User: The target is UDP-glucose 4-epimerase: MKRLSSTPKALEVVTMLEDKFGRLMFYQAGGCCEGTQPQCFEEGGFYLRTGDVCIGQIKDFKFWIDKDLFEYWKFSHFELDVVDGFGPGGFSLETPYGKTFKVNYTLFSPDELDQLEPISRFGED

The starting minibinder is: MISIEIYKKGNRLRLYAYLITEEIDERLELEFEDVDEADARLEFYRQANKVVGKYRIFEYDIRFIDEN

A model of the two together, with the target as the first chain:
């Protein structure tokens, strides 16, 4: 059972960004002040902390979640989506193109929880 | 936190980003004239994205000033 998926619309935007910037990465910051929107960077452009969690990949680009936030989100499936318009601010790579990435969350069922693929953590092997 | 200032006057667009602390002095200052605004904002966002990612910035103070 995978923890992460993408809508076709989001995948089209990811593909456009790949064409312009090369390899990408995604990071979901937590906290009440910034909301829960994912942000897109060039690969290596966001400086990860030891323990930050990779929950999967969009194409072959890793999607990271804050290490402390993952304790809250480990029970939810993430679907990367995109909408037209400007988000609440920030410098995610899609923003200048009039797009805003978002995540649609769905709780895993008990059977799905038992079948989840393992995560990996930055700097921990 | 990063302070963003964007000034527009006619065909001139000035885009500034400042992250200044006791330990950090990052300044991004771009100026465009007679350039499509979308292209200018794209380049600024690309460069600001790198600062945001490097320092893990999640708080922004953005001011947009139309000087026309």
């Amino acid at each position: 059972m995978k923890r992460l998926s993408s809508t076709p619309k989001a995948l089209e935007v990811v593909t456009m960004l790949e064409d312009k910037f090369g390899r990408l990465m995604f990071y979901q910051a937590g906290g009440c002040c910034e909301g829960t929107q994912p942000q897109c960077f060039e690969e290596g452009g966001f400086y990860l902390r030891t323990g930050d969690v990779c929950i999967g990949q969009i194409k072959d680009f890793k999607f990271w979640i804050d290490k402390d936030l993952f304790e809250y989100w480990k029970f939810s499936h993430f679907e990367l989506d995109v909408v037209d318009g400007f988000g609440p601010g920030g410098f995610s790579l899609e923003t200048p193109y009039g797009k805003t990435f978002k995540v649609n969350y769905t709780l895993f069922s008990p059977d799905e929880l038992d079948q989840l693929e393992p995560i990996s953590r930055f700097g921990e092997d | 936190m990063i302070s963003i200032e964007i000034y527009k006057k006619g065909n001139r667009l000035r885009l500034y980003a400042y992250l200044i602390t006791e330990e950090i002095d990052e300044r991004l200052e771009l100026e465009f004239e007679d350039v499509d605004e979308a292209d200018a904002r794209l380049e600024f966002y690309r460069q600001a994205n790198k600062v945001v990612g490097k320092y893990r910035i999640f708080e922004y103070d953005i001011r947009f000033i139309d000087e026309n």

Advisor: Every structure and effect described here rests on a computed prediction of the interface, not on measurement.

User: What is the expected affinity change from taking binder asparagine 49 to valine and lysine 50 to serine?

Advisor: A predicted decrease, so the starting design remains the parent, the one we build on. Both positions lie in helix 1, but neither design is placed reliably on the target, so contacts cannot explain the drop.

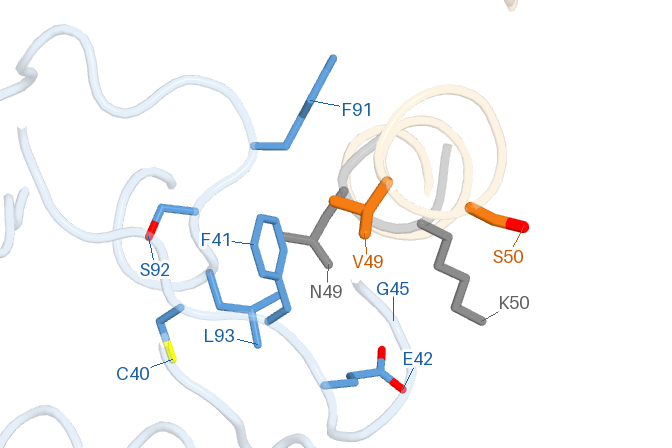
Asparagine 49 to valine and lysine 50 to serine, with old side chains gray, new ones orange, and target residues including Phe41, Glu42 and Phe91 blue. Each close-up shows one of several predicted models, with close polar atoms joined by dashes; some don't hold up in repeat predictions, and the text doesn't count them.

User: Does predicted binding rise after changing leucine 42 to alanine?

Advisor: Yes, it rises greatly in the prediction, and this becomes the parent. The previously uncertain placement becomes well defined, with Ala42 in helix 1 nestled against target Phe21, Pro96 and Tyr97. Leucine is probably too bulky to let the helix settle against these rings.

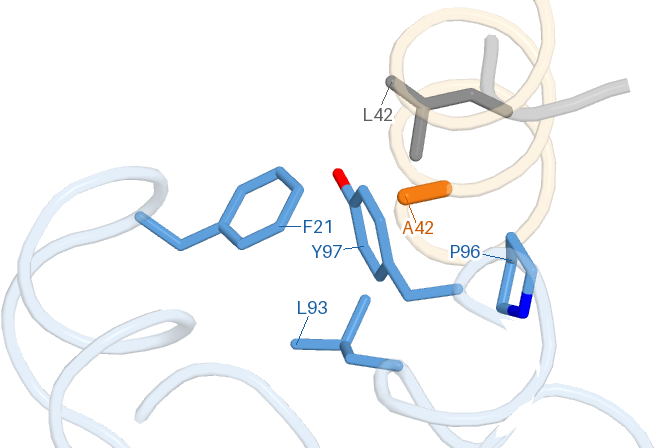
Leucine 42 to alanine, with target Phe21, Leu93, Pro96 and Tyr97.

User: Any binding penalty from arginine 41 to isoleucine with valine 52 to phenylalanine?

Advisor: None; it's a predicted bonus, and both carry forward. These helix positions keep their partners, 41 against target Pro96 and 52 against target Phe91. Isoleucine may suit the nonpolar proline better, and phenylalanine offers a broader surface, but neither change can be credited alone.

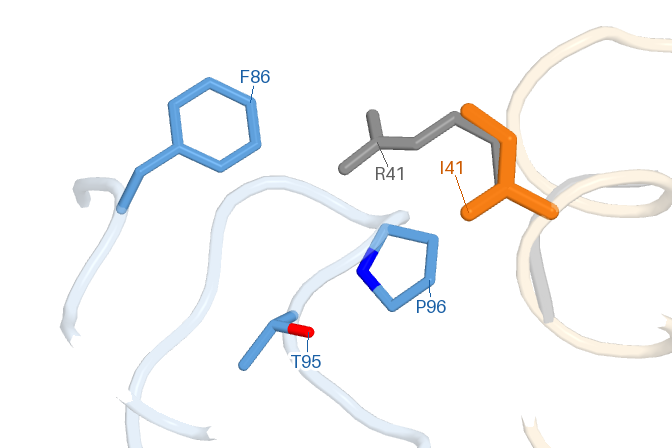
Arginine 41 to isoleucine, with target Phe86, Thr95 and Pro96.

User: How should affinity respond to glutamate 43 to methionine with asparagine 49 to leucine?

Advisor: No shift to speak of is predicted, so the parent stays. In the helix, position 43 loses its faint touch on target Phe21. Leu49 keeps target Phe41 but trades packing and a backbone hydrogen bond at Phe91 for contact with Gly45 and Phe46. Binder Arg46 also stops resting against target Glu42. Gains and losses may cancel.

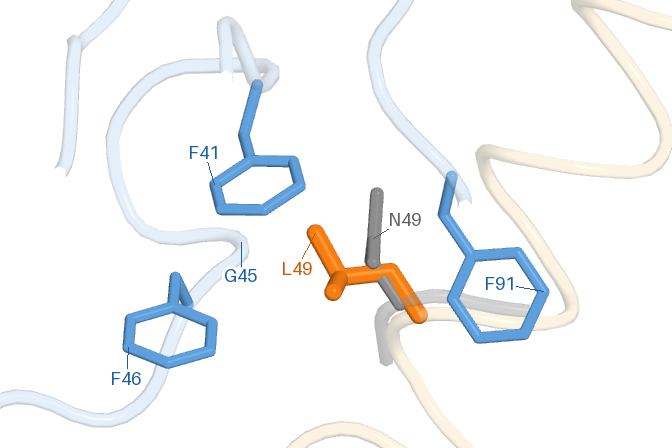
Asparagine 49 to leucine, with target Phe41, Gly45, Phe46 and Phe91.

User: Does modelled binding rise after isoleucine 4 to glycine?

Advisor: No, it is predicted to stay flat, and the change is dropped. This strand 1 position loses its contact with target Phe91, as do binder Asn49 and Phe52 their packing there, and binder Ala38 leaves target Pro96. Binder Ile62 now reaches Phe91, perhaps compensating.

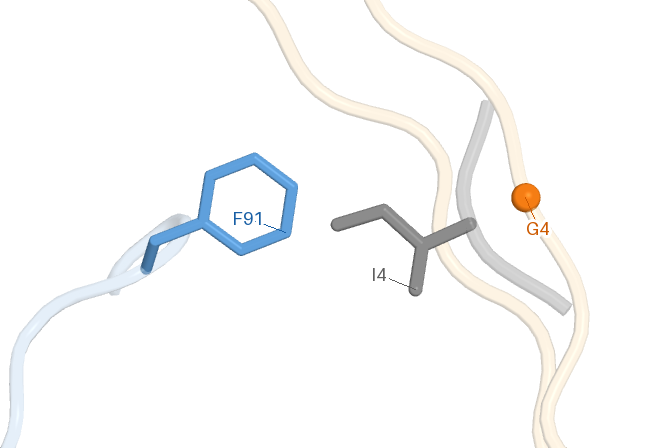
Isoleucine 4 to glycine, with target Phe91.

User: Any penalty from isoleucine 4 to alanine?

Advisor: None; predicted binding improves, making this the parent. Alanine still touches target Phe91, and binder Ile62 gains target Gly90 and Phe91, although binder Asn49 and Phe52 stop packing against that phenylalanine. A methyl group plausibly makes room while keeping a contact glycine cannot supply.

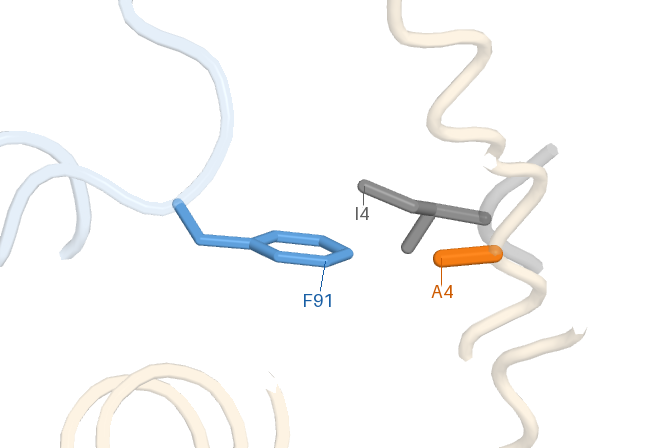
Isoleucine 4 to alanine, with target Phe91.

User: What affinity change is expected for isoleucine 2 to methionine?

Advisor: Essentially none is expected, and the parent stands. Either side chain lies against target Phe91 from strand 1, so methionine's flexibility seems to add nothing.

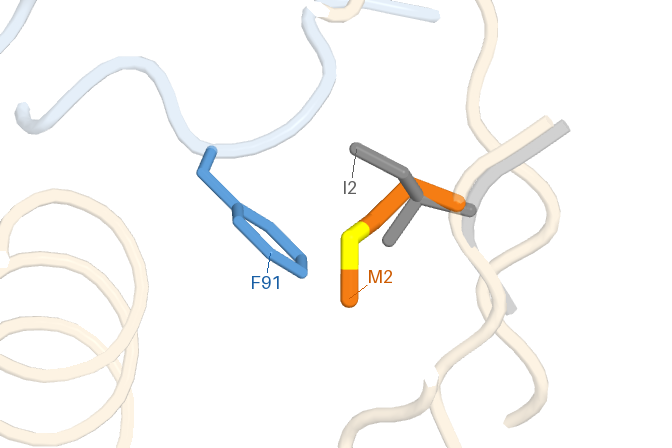
Isoleucine 2 to methionine, with target Phe91.

User: Does predicted binding rise with isoleucine 2 to leucine?

Advisor: No, the prediction is level, so isoleucine stays. Leucine keeps the contact with target Phe91, suggesting that similar nonpolar residues are interchangeable here. Binder Tyr60 gains a hydrogen bond to target Gln39, without evident benefit.

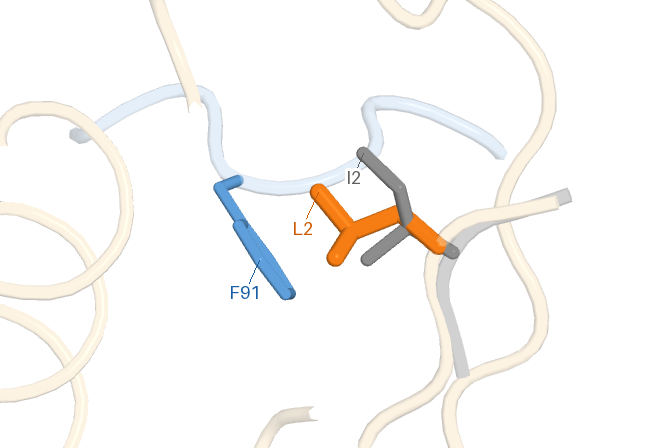
Isoleucine 2 to leucine, with target Phe91.

User: Is there a cost to tyrosine 45 to leucine with glycine 53 to arginine?

Advisor: Yes, a predicted penalty, so neither helix change is kept. Leu45 meets target Phe91 and Pro96 as tyrosine does. Gly53 only grazes target Phe46 and Tyr47, whereas arginine lies against Gly45 and Tyr47 and hydrogen-bonds to the Gly44 backbone. Binder Arg56 loses its salt bridge to target Asp52, and binder Ile62 leaves target Gly90. The missing ring, crowding by arginine, or both could be responsible.

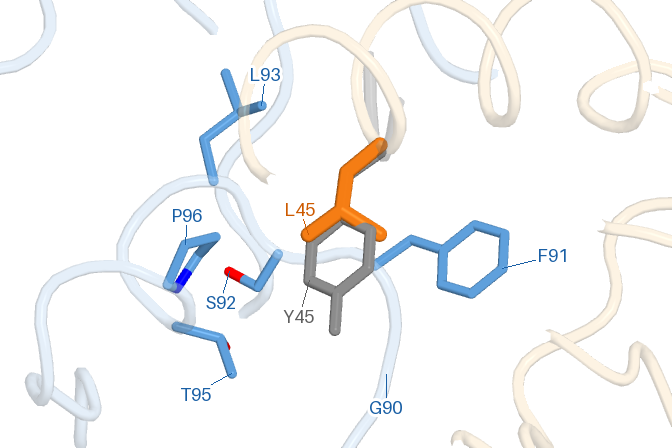
Tyrosine 45 to leucine, with target residues including Phe91 and Pro96.

User: What should happen to affinity with arginine 46 to histidine and asparagine 49 to tyrosine?

Advisor: A large decrease is predicted, and the parent stays. His46 still contacts target Phe21 and Glu42, but a hydrogen bond replaces the salt bridge to the glutamate. Tyr49 touches target Phe41 and Phe91 but lacks asparagine's bond to the Phe91 backbone. Leucine loses that bond harmlessly in round four, so lost charge or tyrosine's bulk on this helix face seems the likelier cause.

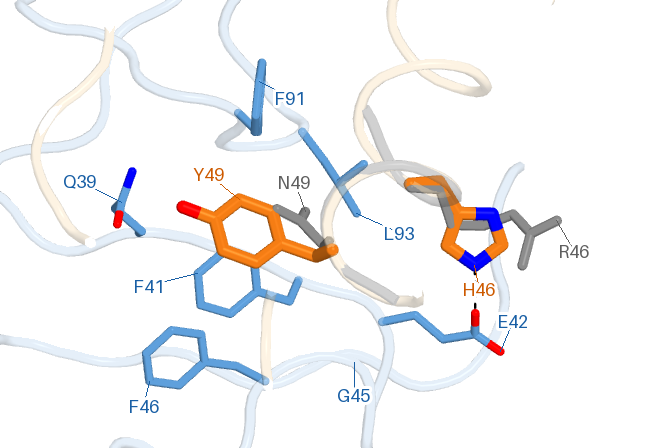
Arginine 46 to histidine and asparagine 49 to tyrosine, with target residues including Phe41, Glu42 and Phe91.

User: Does computed binding rise after leucine 15 to alanine with isoleucine 57 to valine?

Advisor: No, it is predicted to hold steady, and neither is kept. Position 15 in strand 2 makes no lasting target contact either way, while loop position 57 goes from none to brushing target Phe46. Binder Ala38 leaves target Pro96, and binder Lys50 loses its salt bridge to target Glu42, suggesting that both contacts are dispensable.

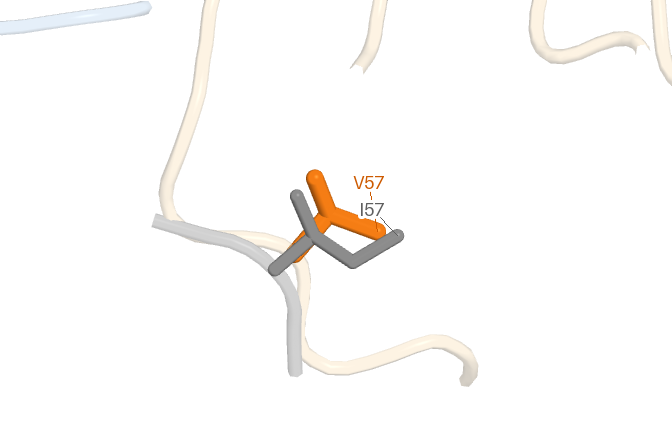
Isoleucine 57 to valine, with no target residue near enough to draw.

User: Any binding penalty from tyrosine 60 to proline?

Advisor: None is predicted, and no bonus either, so tyrosine remains. Both residues sit against target Gly90 and Phe91 from strand 4, and with proline, binder Phe58 gains a backbone hydrogen bond to target Gln39. An aromatic ring appears optional at 60.

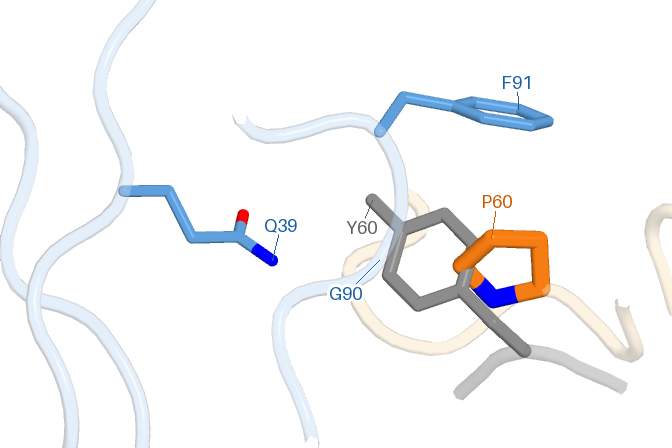
Tyrosine 60 to proline, with target Gln39, Gly90 and Phe91.

User: What is the expected affinity change for isoleucine 41 to valine?

Advisor: Nothing appreciable is predicted, and the parent holds. The smaller helix residue still covers target Pro96, which seems sufficient even though binder Ala38 loses touch with that proline.

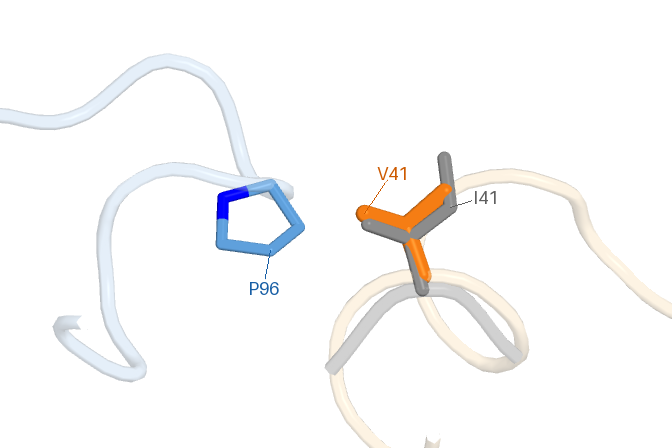
Isoleucine 41 to valine, with target Pro96.

User: Does predicted binding rise after alanine 17 to tryptophan with glycine 53 to tyrosine?

Advisor: No, it falls sharply in the prediction, and both are discarded. Position 17 in strand 2 goes from skimming target Phe91 to pressing against it. Helix position 53 goes from grazing target Phe46 and Tyr47 to packing against both, plus Gly45. The added contacts don't explain the fall, though either large ring might disturb the fit.

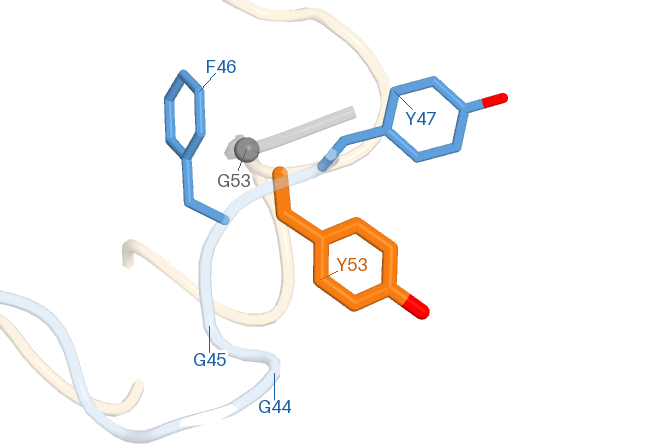
Glycine 53 to tyrosine, with target Gly44, Gly45, Phe46 and Tyr47.

User: Any penalty from lysine 54 to phenylalanine with isoleucine 62 to tyrosine?

Advisor: Yes, predicted binding weakens, so the parent stays. Helix position 54 keeps its contact with target Tyr47. In strand 4, Tyr62 retains target Gly90 and Phe91 and adds hydrogen bonds to their backbones. These contacts offer no clear reason for the loss, and the two changes cannot be separated.

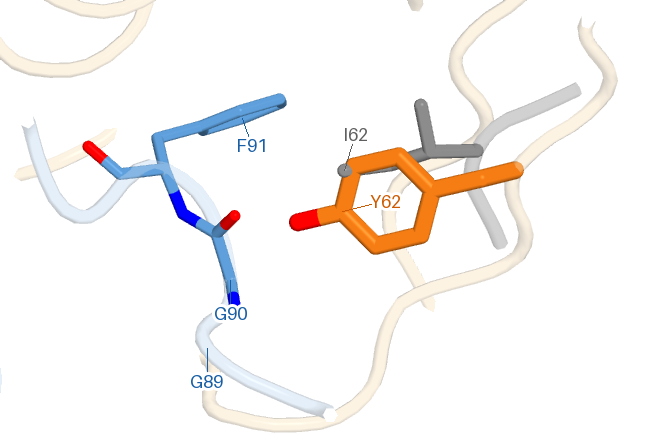
Isoleucine 62 to tyrosine, with target Gly89, Gly90 and Phe91.

User: How is affinity expected to move with alanine 4 to valine and glutamate 43 to tyrosine?

Advisor: A decrease is expected, and neither carries forward. Val4 still meets target Phe91, while Tyr43 loses the slight contact with target Phe21. Binder Arg46 shifts its packing from target Glu42 to Leu93, binder Lys50 loses its bridge to Glu42, and binder Asn49 replaces Ile62 against Phe91. Crowding by valine would fit alanine's advantage over isoleucine, but tyrosine may contribute.

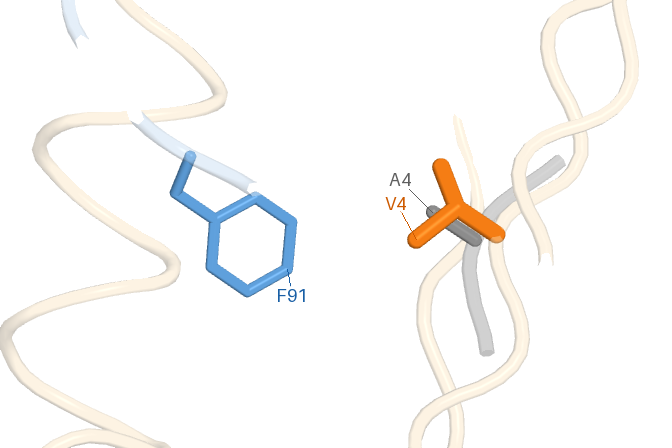
Alanine 4 to valine, with target Phe91.

User: Does modelled binding rise after glutamate 43 to arginine?

Advisor: No, the prediction stays flat, and the parent is retained. Both residues only skim target Phe21, so this helix position is probably too peripheral for its charge to matter.

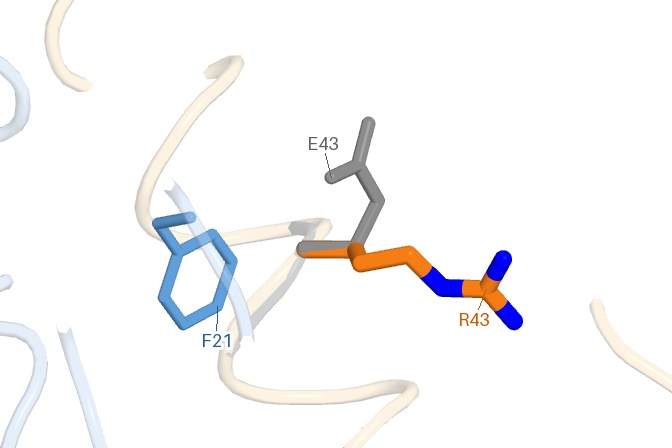
Glutamate 43 to arginine, with target Phe21.

User: Which design ranks highest overall?

Advisor: The parent from round six, predicted to bind far better than the start, with a confidently modelled interface. It combines isoleucine 4 to alanine, arginine 41 to isoleucine, leucine 42 to alanine and valine 52 to phenylalanine.

Its sequence is: MISAEIYKKGNRLRLYAYLITEEIDERLELEFEDVDEADAIAEFYRQANKVFGKYRIFEYDIRFIDEN

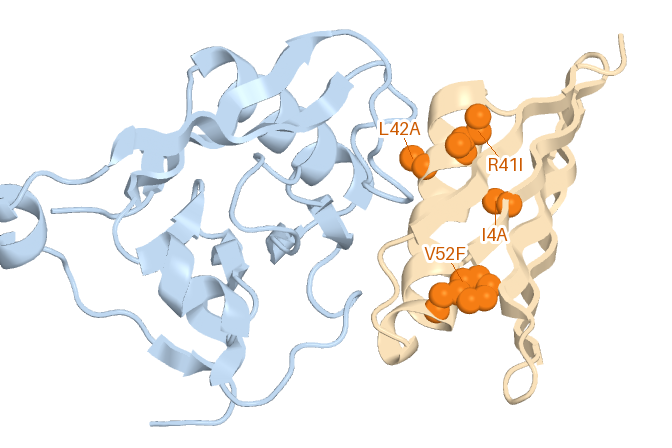
The whole final complex, with the target pale blue, the binder pale orange and side chains differing from the start as orange spheres.

User: What does this target want from a binder?

Advisor: The predictions favor small side chains where the binder closely approaches the target's rings: above all alanine at 42, against target Phe21, Pro96 and Tyr97, then alanine at 4, against target Phe91. Nonpolar packing surrounds these, with binder Ile2, Tyr45, Ala48, Tyr60 and Ile62 around Phe91, and isoleucine or valine at 41 over Pro96.

The favored design also keeps polar partners. Binder Arg46 pairs with target Glu42, binder Asp39 with target Lys20, and binder Arg56 with target Asp52 and Asp66, while binder Asn49 bonds to the target's Phe91 backbone. Binder Phe58 covers target Tyr27, Ala29 and Phe46, though positions 39, 56 and 58 go untested.

Positions 2 and 60 tolerate the swaps tried, and 43 tolerates charge reversal. The predictions disfavor leucine at 42 and, on the evidence of paired changes only, bulky replacements for Gly53, aromatic rings at 17, 49, 54 or 62, and giving up Tyr45 or Arg46. Here they reward a close fit more than added contacts.